Interviewer: The target is the Tlp homolog from Oceanirhabdus: MKSTKDHRTNNVDTIEYKVEKTLENFHETEEMIKKTNDEEMKSALEAKNDRRIETLNNVKKEIIEEAMAQQNEYK

The starting binder is an antibody Fv: VH: EVQLQQSGAELVKPGASVKLSCKASGYTFLRYYMHWVKQRPGRGLEWIGRILPLIGTTKYNEKFKSKATLTVDKPSSTAYMQLSSLTSEDSAVYYCARNGGSAKEAFAYWGQGTTLTVSS VL: QAVVTQESALTTSPGETVTLTCRSSTGAVTEANYANWVQEKPDHLFTGLIGGTSIRLPGVPARFSGSLIGNKAALTITGAQTEDEAIYFCALQYRSVWVFGGGTKLTVL

Where do they meet?

Designer: On the target's helices, where acidic Asp13, Glu16, Glu20 and Glu24 lie alongside hydrophobic Val19, Leu23, Phe26, Ile53 and Leu56, with His27 and Lys60 nearby. Numbering is sequential along each chain, not by an antibody scheme. All structures and binding outcomes here are computational estimates, and none has been measured.

Interviewer: Each design is compared with the baseline, the best so far. Heavy-chain Arg31, in CDR-H1, rests against target Phe26 and Ile53, with a backbone hydrogen bond to His27. How would you classify R31H?

Designer: As strongly affinity-enhancing in the prediction, so it becomes the baseline. Histidine keeps the same contacts, which leaves the gain unexplained. Perhaps a compact, mostly neutral ring suits this hydrophobic patch better than a long, charged side chain.

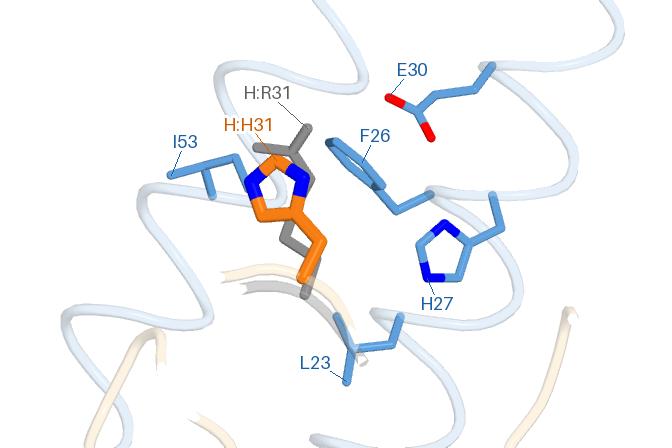
Heavy-chain R31H near target Phe26, His27 and Ile53, with the old side chain gray, the new one orange and target residues blue. Here and below, any dashes link polar atoms that lie close in one sampled model; the discussion ignores those that don't recur across predictions.

Interviewer: In CDR-H2, heavy-chain Arg50 grazes target Glu20, and Lys59 grazes Glu16. Do R50K and K59R together weaken or strengthen the association?

Designer: They're predicted to strengthen it, and both carry forward. Lys50 forms salt bridges with target Glu16 and Glu20, and Arg59 with Asp13 and Glu16. Net charge is unchanged, so better placement of the charges probably matters, though neither substitution can be credited alone.

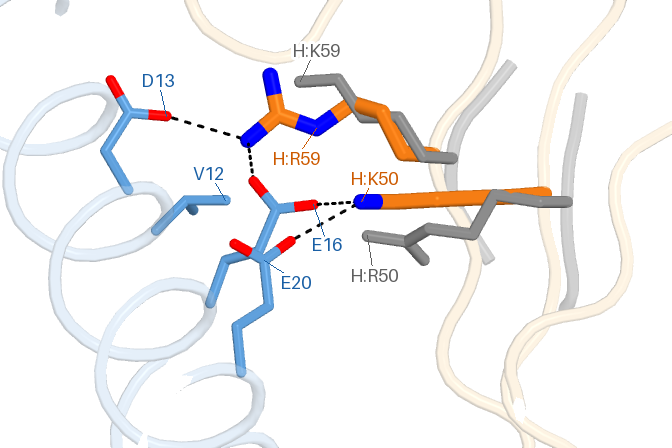
Heavy-chain R50K and K59R with target Asp13, Glu16 and Glu20.

Interviewer: Heavy-chain Tyr32, in CDR-H1, lies against target His27. What is the net effect of Y32R?

Designer: A large predicted loss in binding. Arginine still meets His27, and light-chain Arg95 gains a salt bridge to target Asp13, so the contacts don't account for it. Tyrosine's ring may simply fit against histidine better.

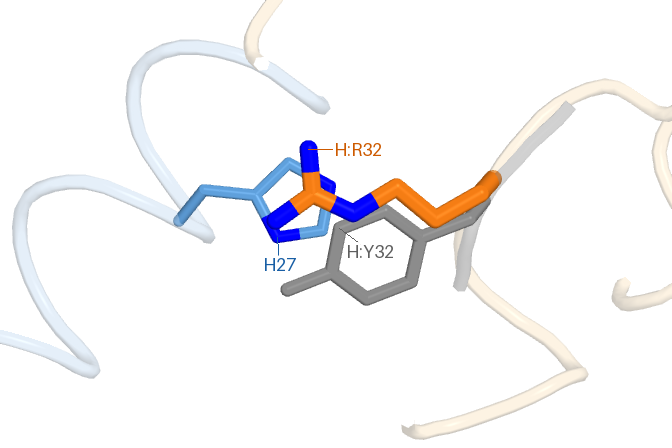
Heavy-chain Y32R beside target His27.

Interviewer: Heavy-chain His31 contacts target Phe26, His27 and Ile53, while Arg59 pairs with Asp13 and Glu16. Is H31N with R59H an upgrade?

Designer: No, it's modelled as a steep downgrade. Asn31 keeps Phe26 and the backbone bond but loses Ile53. His59 touches and hydrogen-bonds to Glu16, without the salt bridges. Either the reduced hydrophobic contact or the lost charge could be responsible.

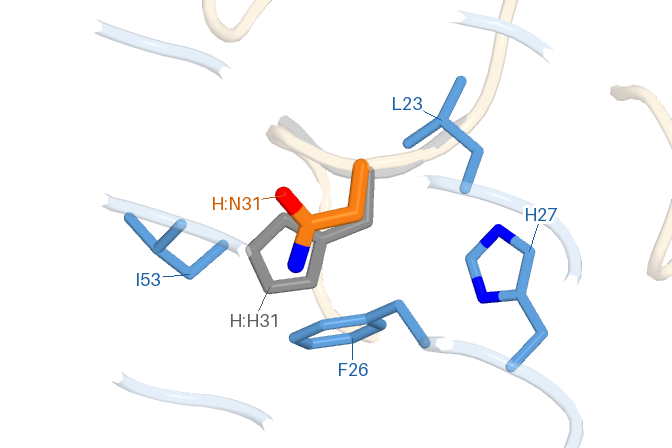
Heavy-chain H31N near target Phe26, His27 and Ile53.

Interviewer: Heavy-chain Ile55, in CDR-H2, sits against target Val59 and Lys60 in this baseline. Would you expect I55W to destabilise the complex?

Designer: Yes, I'd expect it to, severely. Tryptophan additionally reaches target Val19, Leu56 and Ile63, but heavy-chain His31 loses Ile53, Tyr33 loses Leu23, and Leu54 loses Leu56. Its bulk seems to ease its neighbours off the target.

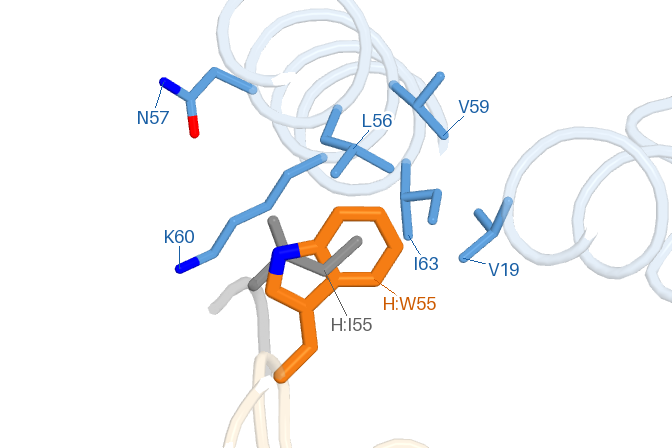
Heavy-chain I55W among target Val19, Leu56, Val59, Lys60 and Ile63.

Interviewer: Heavy-chain Tyr32 touches target His27, and Tyr33 covers Val19 and Leu23. Is a design with Y32N and Y33P going to bind worse?

Designer: Yes, far worse by the prediction. It yields no reliable bound arrangement, so I can't describe new contacts. Both aromatic rings are gone and proline may distort the loop, but those effects can't be separated.

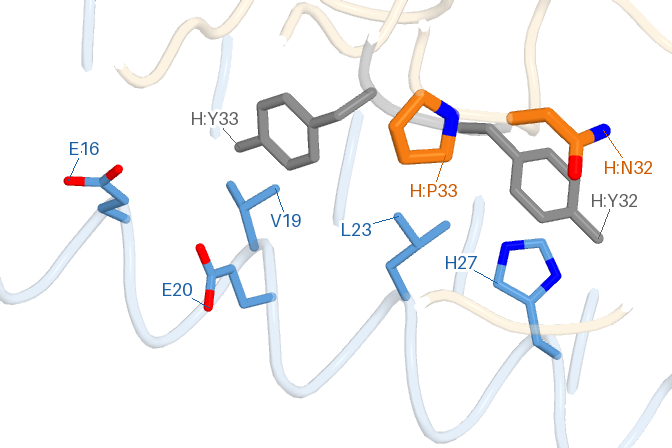
Heavy-chain Y32N and Y33P with target Val19, Leu23 and His27.

Interviewer: Next, Y32H and S102A in the heavy chain. Tyr32 meets target His27, and Ser102, in CDR-H3, meets Glu24. How do you classify the pair?

Designer: Affinity-reducing, as computed. His32 and Ala102 keep those same partners, so the cause is unclear. Each substitution removes a hydroxyl, and either might loosen the fit.

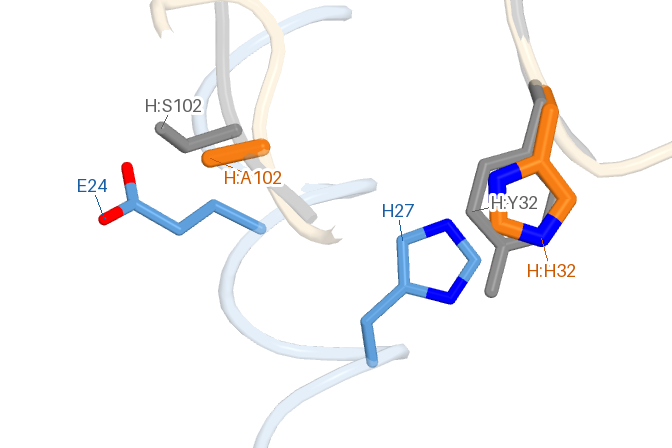
Heavy-chain Y32H and S102A beside target His27 and Glu24.

Interviewer: Heavy-chain Ala103, in CDR-H3, rests on target Glu20. Does A103N, combined with Y32L at the His27 contact, weaken or strengthen the association?

Designer: It weakens the predicted association greatly. Leu32 stays against His27. Asn103 hydrogen-bonds to Glu20, including its backbone, while heavy-chain Tyr33 also bonds to Glu20 and Ile55 reaches target Leu56. However, heavy-chain Lys50 loses its bridge to Glu16, and Ser102 loses Glu24. The new bonds apparently don't repay these losses and the missing tyrosine.

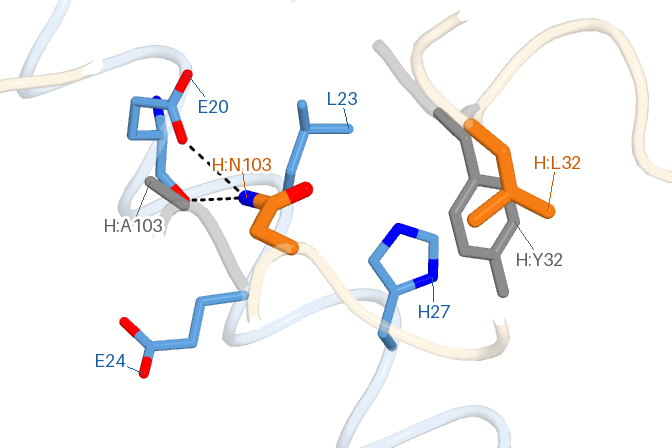
Heavy-chain Y32L and A103N with target Glu20, Glu24 and His27.

Interviewer: What is the net effect of heavy-chain A103Y alone, at that same contact with target Glu20?

Designer: A net gain in predicted binding, making this the baseline. Tyrosine spreads across target Glu20, Lys21 and Glu24. Heavy-chain Ser102 gains a hydrogen bond to Glu24, and Ile55 picks up Val19. Charged side chains have nonpolar stems, and the ring probably covers surface there that alanine can't reach.

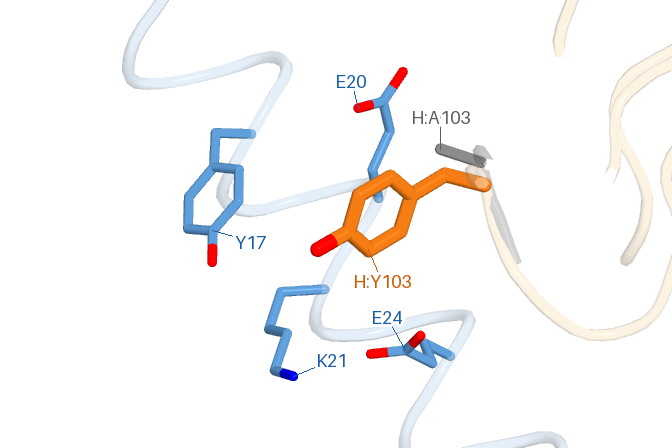
Heavy-chain A103Y with target Tyr17, Glu20, Lys21 and Glu24.

Interviewer: Heavy-chain Ile55 now nestles against target Val19 and Lys60. Is I55A an upgrade?

Designer: No, it's a predicted downgrade. Alanine only skims target Leu56, Val59 and Lys60, and loses Val19. It likely leaves this hydrophobic space underfilled.

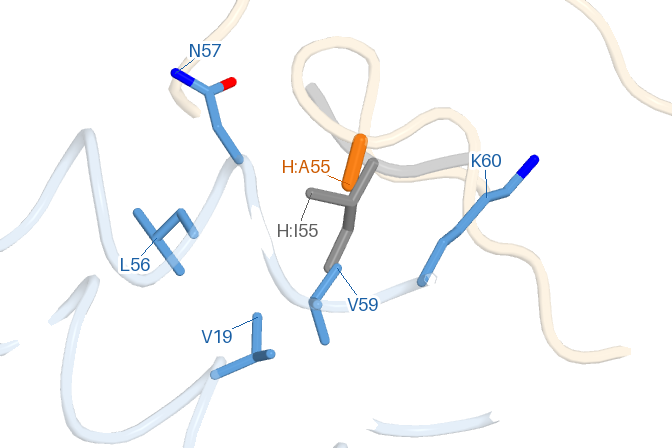
Heavy-chain I55A near target Val19, Leu56, Val59 and Lys60.

Interviewer: In this baseline, heavy-chain Tyr32 hydrogen-bonds to target His27 as well as lying against it. Would Y32T destabilise the complex?

Designer: Yes, the complex is expected to be much less stable, and no dependable binding pose emerges. Threonine has a hydroxyl too, but presumably can't supply tyrosine's reach and flat surface.

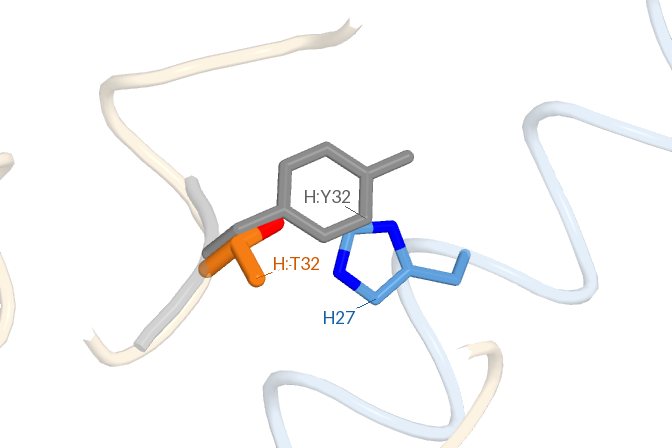
Heavy-chain Y32T with target His27.

Interviewer: Light-chain Ser96, in CDR-L3, hydrogen-bonds to target Glu16. Is the S96I design going to bind worse?

Designer: Yes, worse in the model. Isoleucine merely brushes target Asp13 and Glu16. Its side chain can't hydrogen-bond, and is probably a poor neighbour for carboxylates.

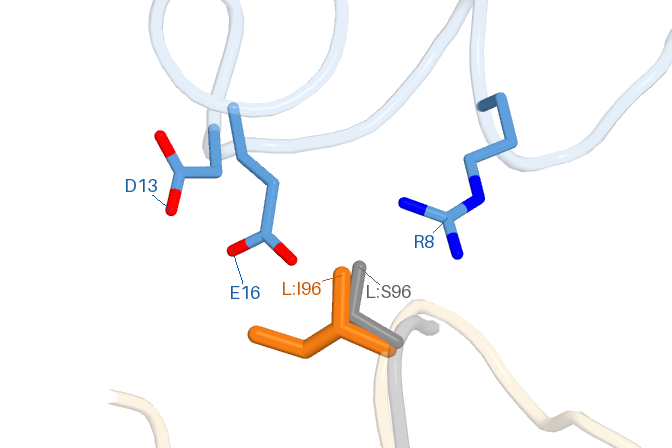
Light-chain S96I near target Arg8, Asp13 and Glu16, with the old binder overlaid on the new pose.

Interviewer: Back to heavy-chain Ile55, against target Val19 and Lys60. How would you classify I55L?

Designer: Roughly neutral for predicted affinity, so isoleucine stays. Leucine keeps both contacts and adds a backbone hydrogen bond to Lys60, with no evident benefit. Taken with alanine and tryptophan, this suggests the position suits a medium-sized aliphatic side chain.

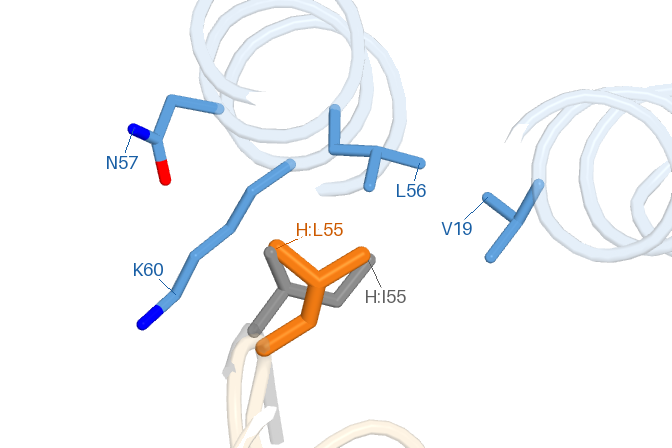
Heavy-chain I55L with target Val19, Leu56 and Lys60.

Interviewer: Heavy-chain Tyr33 covers target Val19, Glu20 and Leu23, while Gly101, in CDR-H3, lightly touches Leu23, Glu24 and His27. Do Y33F and G101E weaken or strengthen the association?

Designer: Together they're computed to weaken it sharply. Phe33 retains tyrosine's contacts, while Glu101 lands near target Glu31. Repulsion between those like charges is plausible, but the missing hydroxyl could also contribute.

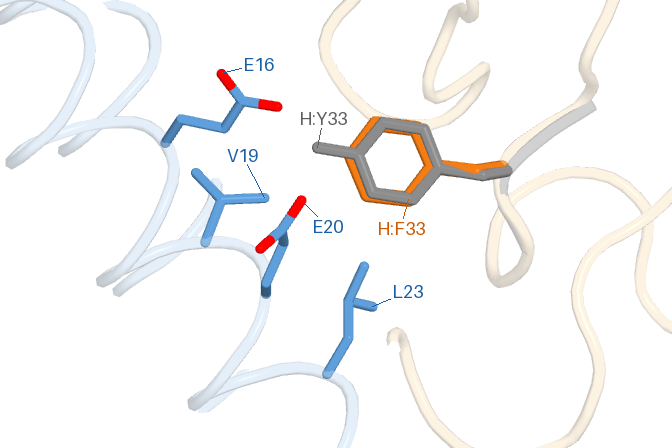
Heavy-chain Y33F with target Val19, Glu20 and Leu23.

Interviewer: And the net effect of heavy-chain Y33R alone, replacing that ring over target Val19, Glu20 and Leu23?

Designer: A heavy loss in predicted binding. Arginine stays against Glu20 and forms a salt bridge with it, but gives up Val19 and Leu23. Covering those hydrophobic residues appears to be worth more than another charge pair.

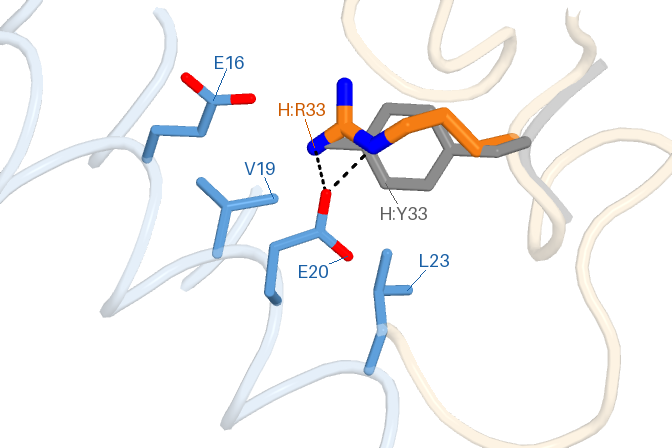
Heavy-chain Y33R near target Val19, Glu20 and Leu23.

Interviewer: Heavy-chain Thr57, in CDR-H2, just reaches target Ile63, and Ile55 contacts Val19 and Lys60. Is I55W with T57A an upgrade?

Designer: No, the prediction is a major downgrade. Trp55 meets target Val19, Val59, Lys60 and Ile63, while Ala57 makes no lasting contact. Tryptophan fared similarly alone on an earlier baseline, so its bulk is the likely problem, and a smaller neighbour doesn't rescue it.

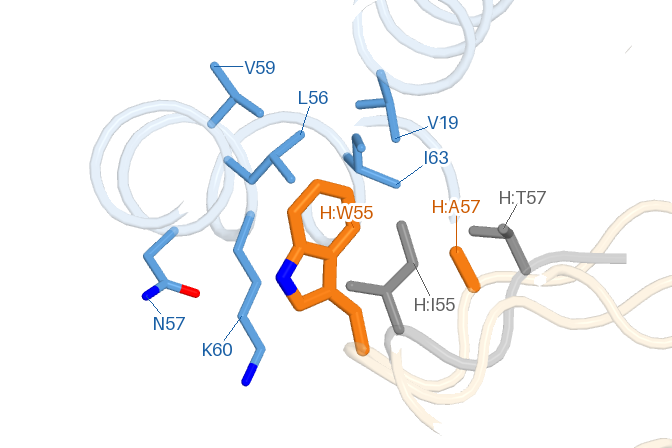
Heavy-chain I55W and T57A with target Val19, Val59, Lys60 and Ile63.

Interviewer: Heavy-chain Gly101 sits at the fringe of target Leu23, Glu24 and His27. Would you expect G101A to destabilise the complex?

Designer: No, computed stability stays about the same, and glycine remains. Alanine settles against His27. Heavy-chain Ile55 loses target Val19, while framework Lys74 no longer sits close to the like charge of target Lys60. These small shifts may cancel.

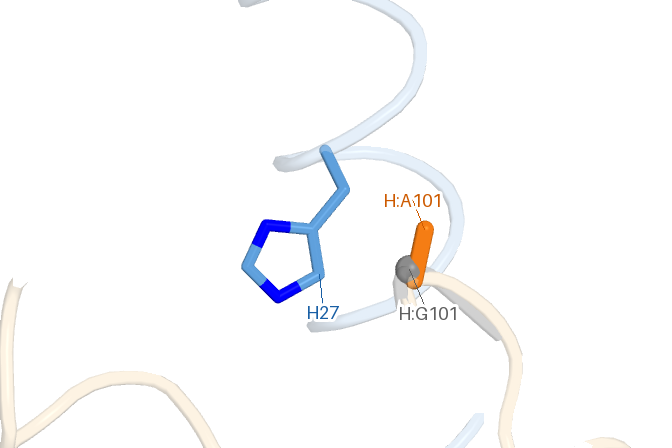
Heavy-chain G101A beside target His27.

Interviewer: Heavy-chain His31 rests on target Phe26 and Ile53, with its backbone bond to His27. Is the H31M design going to bind worse?

Designer: No, it's predicted to bind about equally, so histidine stays. Methionine preserves those contacts, although heavy-chain Tyr33 slips off target Glu20. A ring seems unnecessary here, provided a largely uncharged side chain reaches both Phe26 and Ile53.

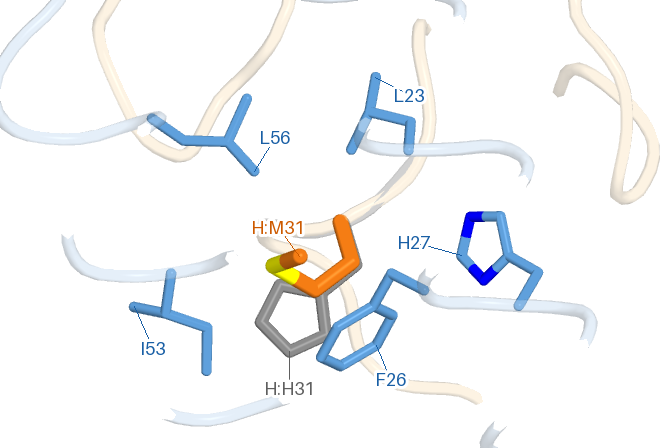
Heavy-chain H31M with target Phe26, His27 and Ile53.

Interviewer: Which design is best overall?

Designer: The one carrying heavy-chain R31H, R50K, K59R and A103Y, with the light chain unchanged. Its interface is confidently modelled, and it's predicted to bind far better than the start.

Its sequence is: VH: EVQLQQSGAELVKPGASVKLSCKASGYTFLHYYMHWVKQRPGRGLEWIGKILPLIGTTRYNEKFKSKATLTVDKPSSTAYMQLSSLTSEDSAVYYCARNGGSYKEAFAYWGQGTTLTVSS VL: QAVVTQESALTTSPGETVTLTCRSSTGAVTEANYANWVQEKPDHLFTGLIGGTSIRLPGVPARFSGSLIGNKAALTITGAQTEDEAIYFCALQYRSVWVFGGGTKLTVL

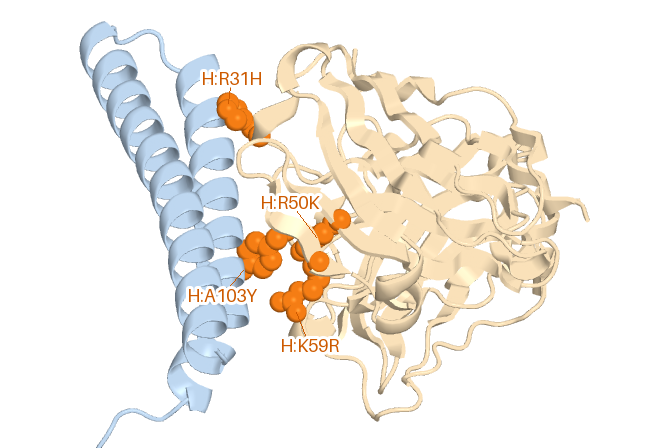
The whole final complex, with the target pale blue, the binder pale orange and side chains that differ from the start as orange spheres.

Interviewer: So what does this target want from a binder?

Designer: The predictions favor well-fitted cover of its hydrophobic surface. In the heavy chain, that means histidine or methionine at 31 against target Phe26 and Ile53, Tyr32 against His27, and Tyr33 over Val19 and Leu23. Position 55 suits isoleucine or leucine, beside the untested Leu52 and Leu54, which contact target Leu23 and Leu56.

Along the target's acidic stripe, they favor heavy-chain Lys50 and Arg59 together, bridging to Asp13, Glu16 and Glu20. Heavy-chain Tyr103 lies over Glu20, Lys21 and Glu24, while heavy-chain Ser102 and light-chain Ser96 hydrogen-bond to Glu24 and Glu16 respectively.

They disfavor replacing heavy-chain Tyr32, putting arginine at 31 or 33, and overfilling or underfilling 55, as well as isoleucine at light-chain 96. Heavy-chain 101 tolerates glycine or alanine, while an acid there is suspect. Above all, an extra contact or salt bridge tends not to help predicted binding when it costs the packing already in place.